User: The target is crystallin lambda 1 from Myotis myotis.

Target sequence: MATSAAGPVLIVGSGLIGRSWAMLFASGGFRVKLFDIEQQQITNALENIRKDMKLLEQSSSLKGSLSAEQQLFLITGCSNIQEAVEGAIHIQEGIVSPSDLDLVVSHGLGLRYAFIGPLETMHLNAEGMLSYCDRYGESMKHVLKTFGPIPEFSGATVEKVHQAMCVKVPDDPEHLAARRQWRDQCLMRLAKLKSQMPSQ

Starting minibinder sequence: GSEELIRELVEFFEENAGDDEEEDMEIAMELIMFLIELYQSGEISREEFREAIAAIFEAIDERHPGILMFISEGDEIVVVVNN

Here is the predicted structure of the unmutated complex.
């Protein structure tokens, strides 16, 4: 299809700003993966992008040489469940590097999960849990059916992840200890913040 | 070289940025659009493109910490939007 662009661009966050970034890179001919924790957010984002690109094309304001349909084709969505299942495969295929996957979790999933869990997230991202399940239940069942064998935790994949982690944090005792100390200080500050929040 | 381009783009951002995150994000997007055009025309290399994008994202992050994160390793580009 339209594959002459550079390697894929991963956008984490599908709100207004994330949609704008996805459209910008698609206008340049880049393949874009738009990731969000919730499938509904991805669905809404893709529909909004479709509408916006059509309006821009109709008004002759669409950037880039590709048509709106061609640019939209470059943008694909990734959900939380799909991302969790395909993490090791994505690293092996070179779609997402090990450090990029780690950052997606720490800056997306981890930030939210510091305050609310996965069930409350579902509840709040719809009009309650029953609404969430009515809206997304079939999609979740389809994703769960794609769960295959447990990924290998050895061999080339582990070596690739290991090398990427060592670039960030060398595996000698001094660097590991320093990183653990940094982590613990961050966790203490987060715990203090949580203690100042209203009791739920 | 790319150092001069990066300096000019970061200076442009800093001279025009204010206190509004949304307005500053729009400036960064215009600069990135310009970089995309340069990359596609062949005027800058892929590495120069990635270095310049990283510098712009660092500039906006310094002004608005945590609003956006850019990760570039190997041939891949990752943009994290803190919504």
């Amino acid at each position: 299809m339209a594959t002459s662009a550079a390697g894929p661009v991963l956008i984490v966050g599908s709100g207004l700003i994330g949609r704008s970034w996805a459209m910008l890179f698609a206008s340049g001919g880049f393949r874009v993966k738009l990731f969000d924790i919730e499938q509904q957010q991805i669905t809404n984002a893709l529909e909004n992008i479709r509408k916006d690109m059509k309006l821009l094309e109709q008004s002759s304001s669409l950037k880039g040489s590709l048509s709106a349909e061609q640019q939209l084709f470059l943008i694909t969505g990734c959900s939380n469940i799909q991302e969790a299942v395909e993490g090791a495969i994505h690293i092996q295929e070179g779609i997402v590097s090990p450090s990029d996957l780690d950052l997606v979790v720490s800056h997306g999933l981890g930030l939210r999960y510091a305050f609310i869990g996965p069930l409350e997230t579902m509840h709040l991202n719809a009009e309650g849990m029953l609404s969430y399940c009515d809206r997304y239940g079939e999609s979740m069942k389809h994703v769960l059916k794609t769960f295959g064998p447990i990924p290998e935790f050895s061999g080339a994949t582990v070596e690739k992840v290991h090398q990427a982690m060592c670039v960030k944090v060398p595996d000698d005792p001094e660097h590991l200890a320093a990183r653990r100390q940094w982590r613990d200080q961050c966790l203490m500050r987060l715990a203090k913040l949580k203690s100042q929040m209203p009791s739920q | 070289g790319s150092e001069e381009l990066i300096r000019e783009l970061v200076e442009f951002f800093e001279e025009n940025a204010g206190d509004d995150e949304e307005e500053d994000m729009e400036i960064a997007m215009e600069l990135i659009m310009f970089l995309i055009e340069l990359y596609q025309s062949g005027e800058i290399s892929r590495e120069e493109f990635r270095e310049a994008i990283a510098a712009i994202f660092e500039a906006i992050d310094e002004r608005h910490p945590g609003i956006l994160m850019f990760i570039s390793e190997g041939d891949e580009i990752v943009v994290v939007v803190n919504n």

Advisor: Every structure and binding outcome here is a computed prediction, and nothing is measured.

User: Could you let me know whether Glu73→Tyr with Glu76→Arg in the binder is likely to hurt the interaction?

Advisor: No, the predicted interaction stays about the same. On the binder's first strand, Glu73 only grazes the target's Ser99, while Tyr73 rests against its Leu103 and Lys168. On the second strand, Arg76 turns a like-charge encounter with the target's Asp100 into a salt bridge. Both look useful, so the contacts don't explain the lack of gain. The starting design stays.

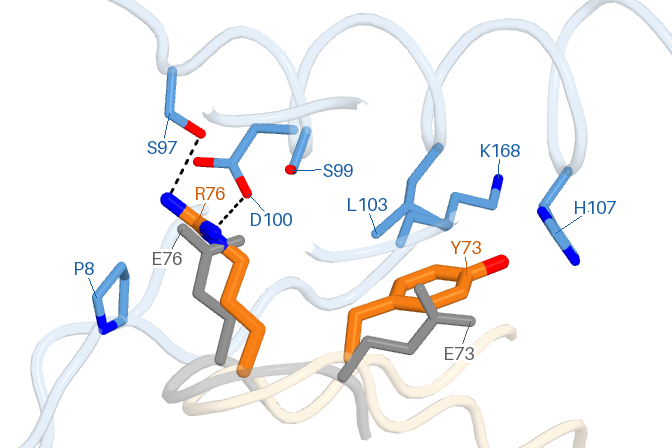
Glu73→Tyr and Glu76→Arg near the target's Asp100, Leu103 and Lys168, with old side chains gray, new ones orange and target residues blue. Here and below, any dashes link polar atoms that lie close in one sampled model; the description keeps to bonds found in a majority of the models.

User: Does Ile36→Lys with Phe49→Ile weaken binding?

Advisor: Yes, it is predicted to, and the variant has no reliable docked position. Ile36, on the binder's second helix, normally lies against the target's Phe25, Gly28 and Phe30, and Phe49 on the third helix also meets Phe30. Putting a charge in this greasy patch and removing an aromatic ring could each do harm, but their effects can't be separated. Neither swap is kept.

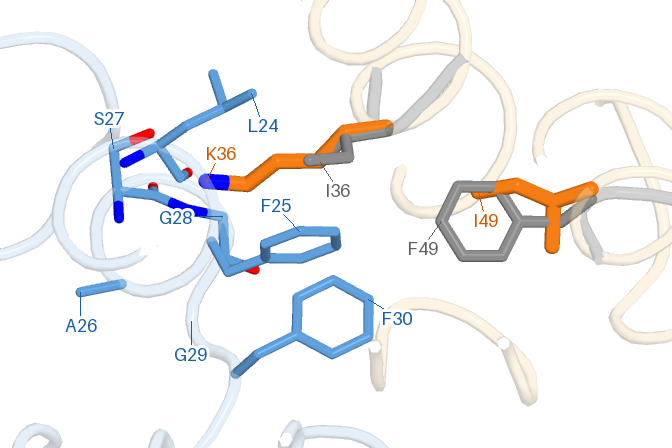
Ile36→Lys and Phe49→Ile overlaid on the earlier pose, beside the target's Phe25, Gly28 and Phe30.

User: What's the verdict on Glu73→Asp with Ile77→Thr?

Advisor: Unfavourable, with weaker predicted binding and no trustworthy pose. The binder's Glu73 has little contact to lose. Its Ile77, however, touches the target's Val9 and forms a backbone hydrogen bond with Leu10, helping pair a binder strand with a target strand. Threonine is smaller and more polar, which may loosen that pairing, though Asp73 could contribute too. Both are dropped.

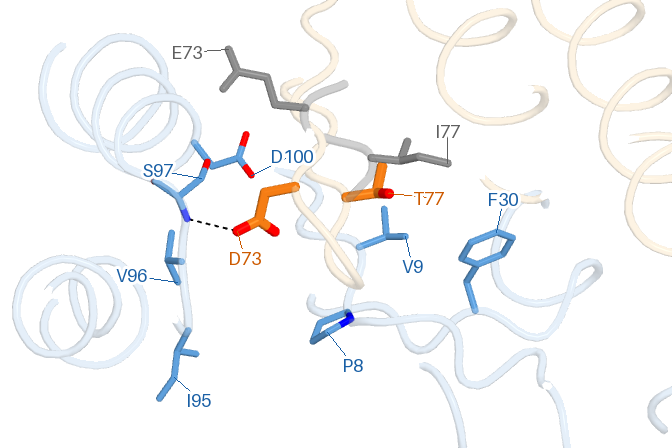
Glu73→Asp and Ile77→Thr with the target's Pro8, Val9, Phe30 and Asp100.

User: Would Met25→Phe with Ile32→Leu be a step backward?

Advisor: Yes, modelled binding worsens, and the placement on the target becomes uncertain. Both original residues sit on the binder's second helix and touch the target's Trp21, with Ile32 also reaching Leu24. The replacements are still hydrophobic, so shape may be the problem: a rigid ring replaces a flexible chain, and leucine branches differently from isoleucine. The starting design remains the best so far.

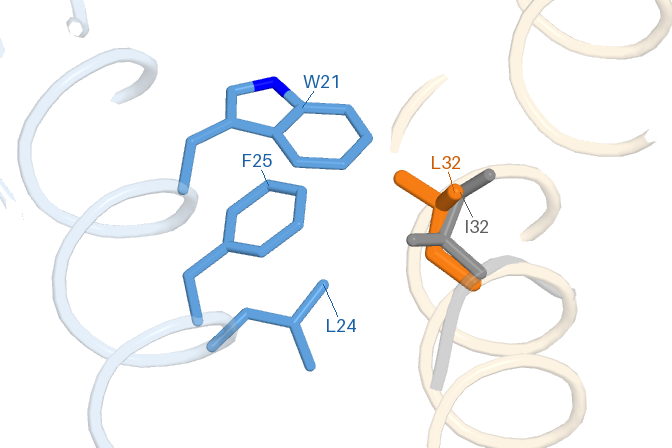
Ile32→Leu overlaid on the earlier pose, next to the target's Trp21, Leu24 and Phe25.

User: Can you tell me whether binding gets worse or better with the Leu68→Ile and Val79→Ile variant?

Advisor: Better, the prediction says. Residue 68, on the binder's first strand, touches the target's Trp21 either way. Residue 79, on the second, keeps its backbone hydrogen bonds to the target's Leu10 and Val12, while its side chain moves from Ile11 to Phe25. Isoleucine suits strands, and its extra carbon over valine may fill space here, though neither swap is tested alone. This becomes the best design so far.

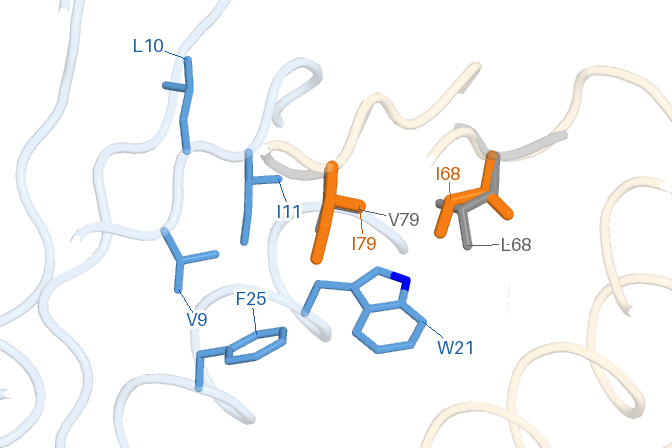
Leu68→Ile and Val79→Ile beside the target's Leu10, Ile11, Trp21 and Phe25.

User: Which direction does binding move with Gln40→Asn and Ile53→Leu?

Advisor: Upward, as computed. On the binder's second helix, the shorter Asn40 gives up glutamine's packing on the target's Gly28 but keeps the hydrogen bond to its backbone. On the third helix, Leu53 settles against the target's Phe25, which Ile53 only brushes. Together these may outweigh a lost contact between the binder's Met25 and the target's Ile17. Both swaps carry forward.

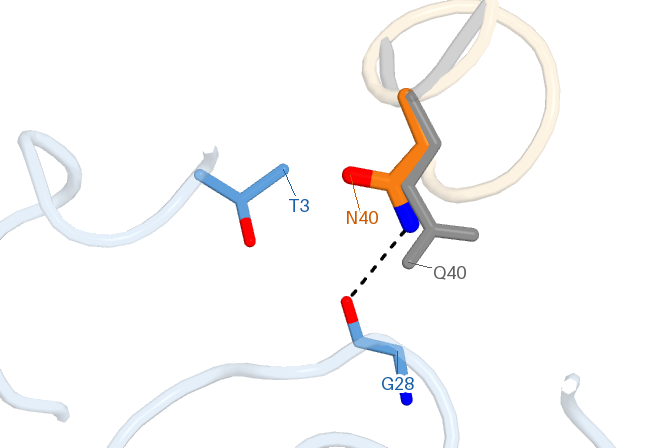
Gln40→Asn near the target's Thr3 and Gly28.

User: Is Gly42→Val with Asp75→Asn likely to hurt the interaction?

Advisor: No, it is expected to stay much the same. Both positions lie in binder loops. Asp75 only skims the target's Gly7, and neither Gly42 nor the two new residues hold a lasting contact, so there is probably little to gain or lose. Neither swap is adopted.

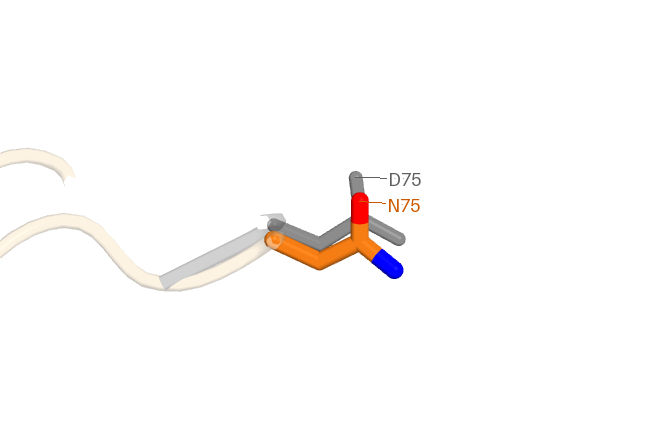
Asp75→Asn, with no target residue close enough to be drawn.

User: Does Gly42→Phe weaken binding?

Advisor: No, predicted binding looks unaffected. Unlike glycine, the large ring reaches from the binder's loop to the target's Ala2. A small side chain at the end of the target chain probably offers little surface to bury. The binder keeps Gly42.

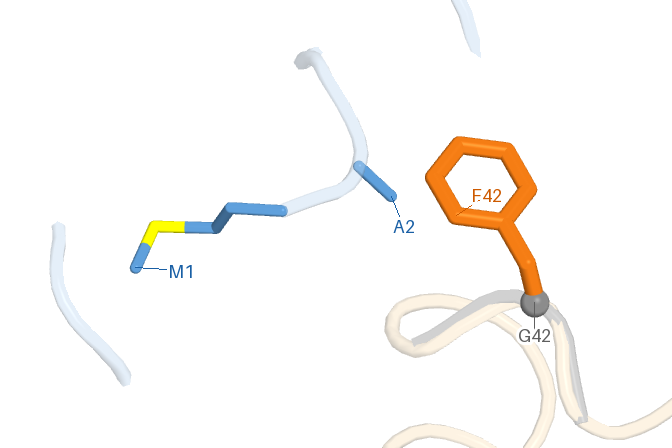
Gly42→Phe beside the target's Met1 and Ala2.

User: What's the verdict on Met29→Trp with Asn40→Lys?

Advisor: Strongly unfavourable, with far weaker predicted binding. On the binder's second helix, Trp29 touches the same target residues as methionine, Ser20, Trp21 and Leu24, but its bulk may fit them poorly. Lys40 lies against the target's Gly28 without asparagine's hydrogen bond, and the binder's Ile36 loses the target's Phe25. Either swap could be responsible, and both are discarded.

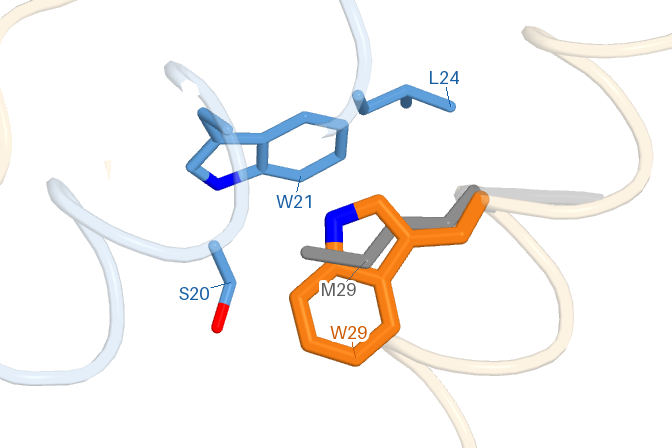
Met29→Trp with the target's Ser20, Trp21 and Leu24.

User: Would Val81→Ile be a step backward?

Advisor: No, in the model it is more like standing still. On the binder's second strand, both residues make a backbone hydrogen bond with the target's Val12 and touch its Ile17. The extra carbon finds no new partner, so valine seems sufficient and stays.

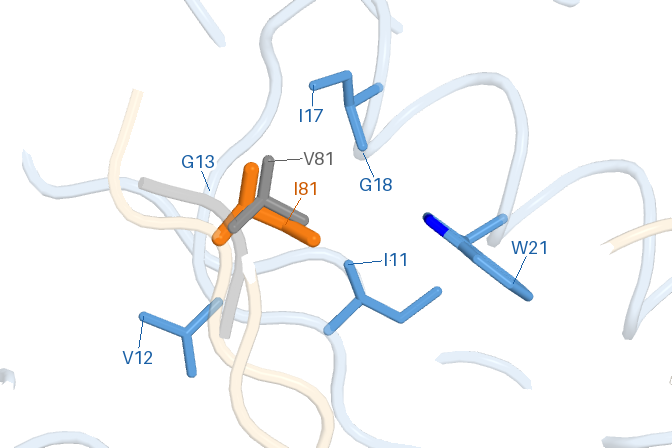
Val81→Ile near the target's Val12, Ile17 and Trp21.

User: Does binding get worse or better with the Glu76→Met variant?

Advisor: Better, most likely. In the best design so far, Glu76 on the second strand makes only glancing contact with the target's Val96. Methionine nestles against the target's Leu10 and Asp100. The binder's Tyr39 also gains the target's Ala6, and its Ile79 picks up Ile11. Since the Arg76 variant brings no net gain despite its salt bridge, uncharged packing may matter more here than charge pairing. Met76 is carried forward.

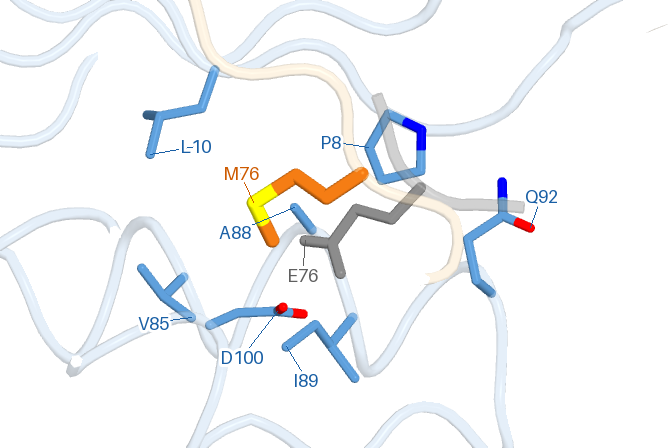
Glu76→Met with the target's Pro8, Leu10 and Asp100.

User: Which direction does binding move with Met29→Leu?

Advisor: Downward, in the prediction. Leucine keeps the target's Trp21 and Leu24 but loses Ser20, and the binder shifts. Its Ile36 gains the target's Leu24, but its Met25, Met69 and Ile71 lose the target's Trp21, His107 and Leu103, respectively. This single swap suggests that methionine's long, flexible shape matters, which would also fit the Trp29 variant. Met29 stays.

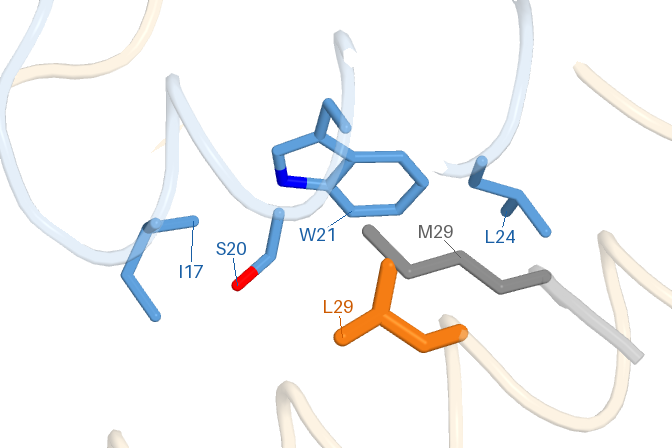
Met29→Leu beside the target's Ile17, Ser20, Trp21 and Leu24.

User: Is Asp75→Asn on its own likely to hurt the interaction?

Advisor: No, the computed interaction hardly changes. The binder's Asp75 skims the target's Ala6, Gly7 and Pro8, and asparagine skims the last two. As in the earlier paired variant, this loop's charge appears to matter little. Asp75 is retained.

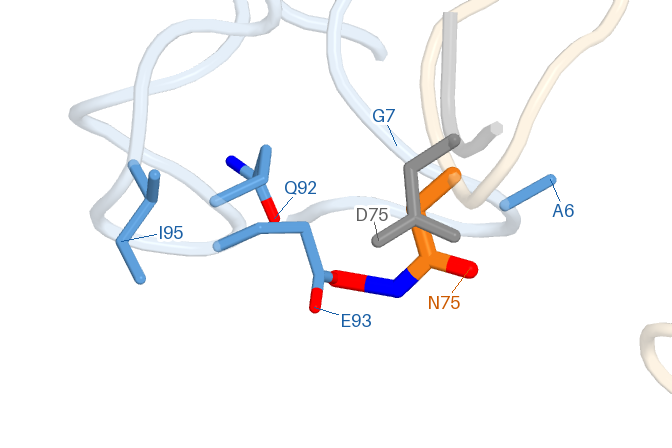
Asp75→Asn near the target's Ala6 and Gly7.

User: Does Ile32→Val with Phe57→Trp weaken binding?

Advisor: No, modelled binding looks about the same. The binder's Val32 keeps the target's Trp21 and Leu24 and adds Phe25, while Trp57, on the third helix, loses phenylalanine's contact with Trp21. Elsewhere, the binder's Phe70 and Ile79 gain that same Trp21 and its Met25 gains the target's Ile17, but its Met69 and Ile79 lose the target's His107 and Ile11. Gains and losses may cancel, and the pair is not kept.

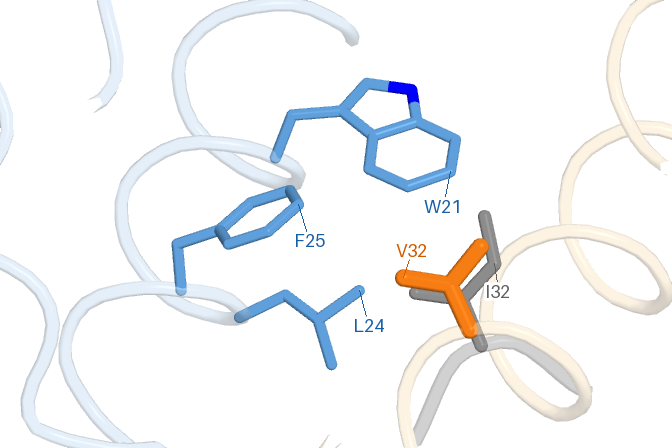
Ile32→Val with the target's Trp21, Leu24 and Phe25.

User: What's the verdict on Tyr39→Phe with Ser41→Leu?

Advisor: Neutral, with predicted binding about unchanged. On the binder's second helix, Phe39 meets the target's Ala5, Ala6 and Phe30 just as tyrosine does, suggesting the hydroxyl is dispensable. Residue 41 has no lasting contact in either form. The binder does shift: its Arg50 gains a hydrogen bond to the backbone of the target's Ala6, while its Met69, Ile71 and Met76 lose the target's His107, Leu103 and Leu10. The best design so far stands.

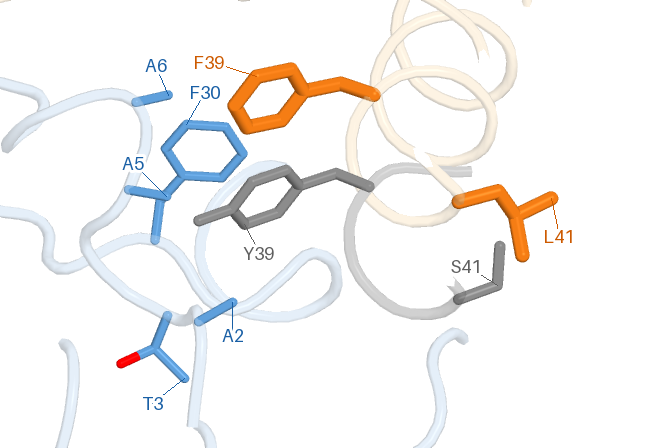
Tyr39→Phe and Ser41→Leu near the target's Ala5, Ala6 and Phe30.

User: Would Ile32→Val with Arg46→Pro be a step backward?

Advisor: No, it is a predicted step forward. The binder's Val32 again adds the target's Phe25 to Trp21 and Leu24. Pro46 trades arginine's packing and hydrogen bond with the target's Ala6 for contact with Ala5, and the binder's Ile79 loses the target's Ile11. Proline may steady the start of the third helix, but Val32 gives no net gain alongside Trp57 and neither swap is tested alone, so the credit stays with the pair. Both are kept.

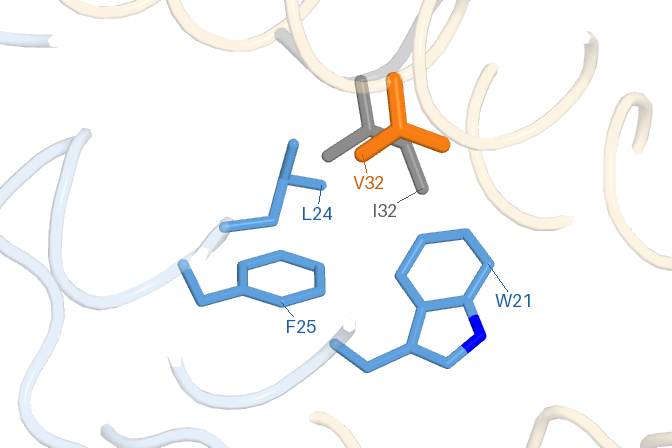
Ile32→Val against the target's Trp21, Leu24 and Phe25.

User: Which design is best overall, and what does this target want?

Advisor: That last variant is best, with a confidently modelled interface and far better predicted binding than the start. It carries Ile32→Val, Gln40→Asn, Arg46→Pro, Ile53→Leu, Leu68→Ile, Glu76→Met and Val79→Ile.

Final sequence: GSEELIRELVEFFEENAGDDEEEDMEIAMELVMFLIELYNSGEISPEEFREALAAIFEAIDERHPGIIMFISEGDMIVIVVNN

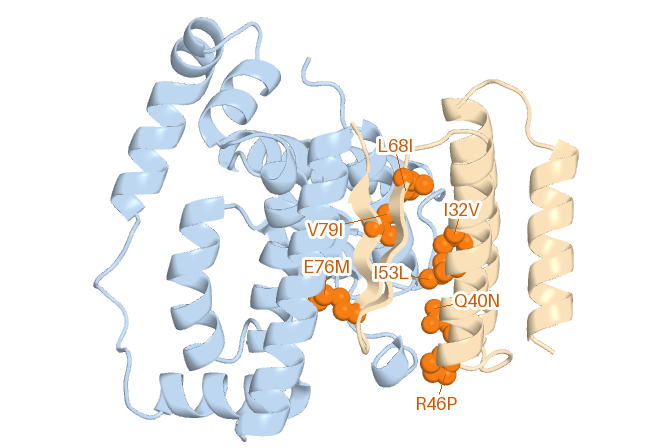
The whole final complex, with the target pale blue, the binder pale orange and side chains that differ from the start as orange spheres.

The predictions favor close-fitting hydrophobic side chains around the target's Trp21, Leu24, Phe25 and Phe30. The binder supplies flexible methionines at 25, 29 and 33, branched residues at 32, 36 and 68, and aromatic rings at 39, 49 and 57. At the edge, its Asn40 hydrogen-bonds to the backbone of the target's Gly28.

They also favor pairing the binder's strand at 77 to 81 with the target's Pro8 to Val12, using valines and isoleucines, with an uncharged Met76 beside the target's Asp100 and Leu103. The tested swaps at binder positions 41, 42 and 75 offer little.

The clearest swap to avoid is leucine at binder position 29. From paired swaps, the predictions also caution against bulky rings at 25 or 29, leucine at 32, lysine at 36 or 40, losing the ring at 49, and aspartate at 73 with threonine at 77.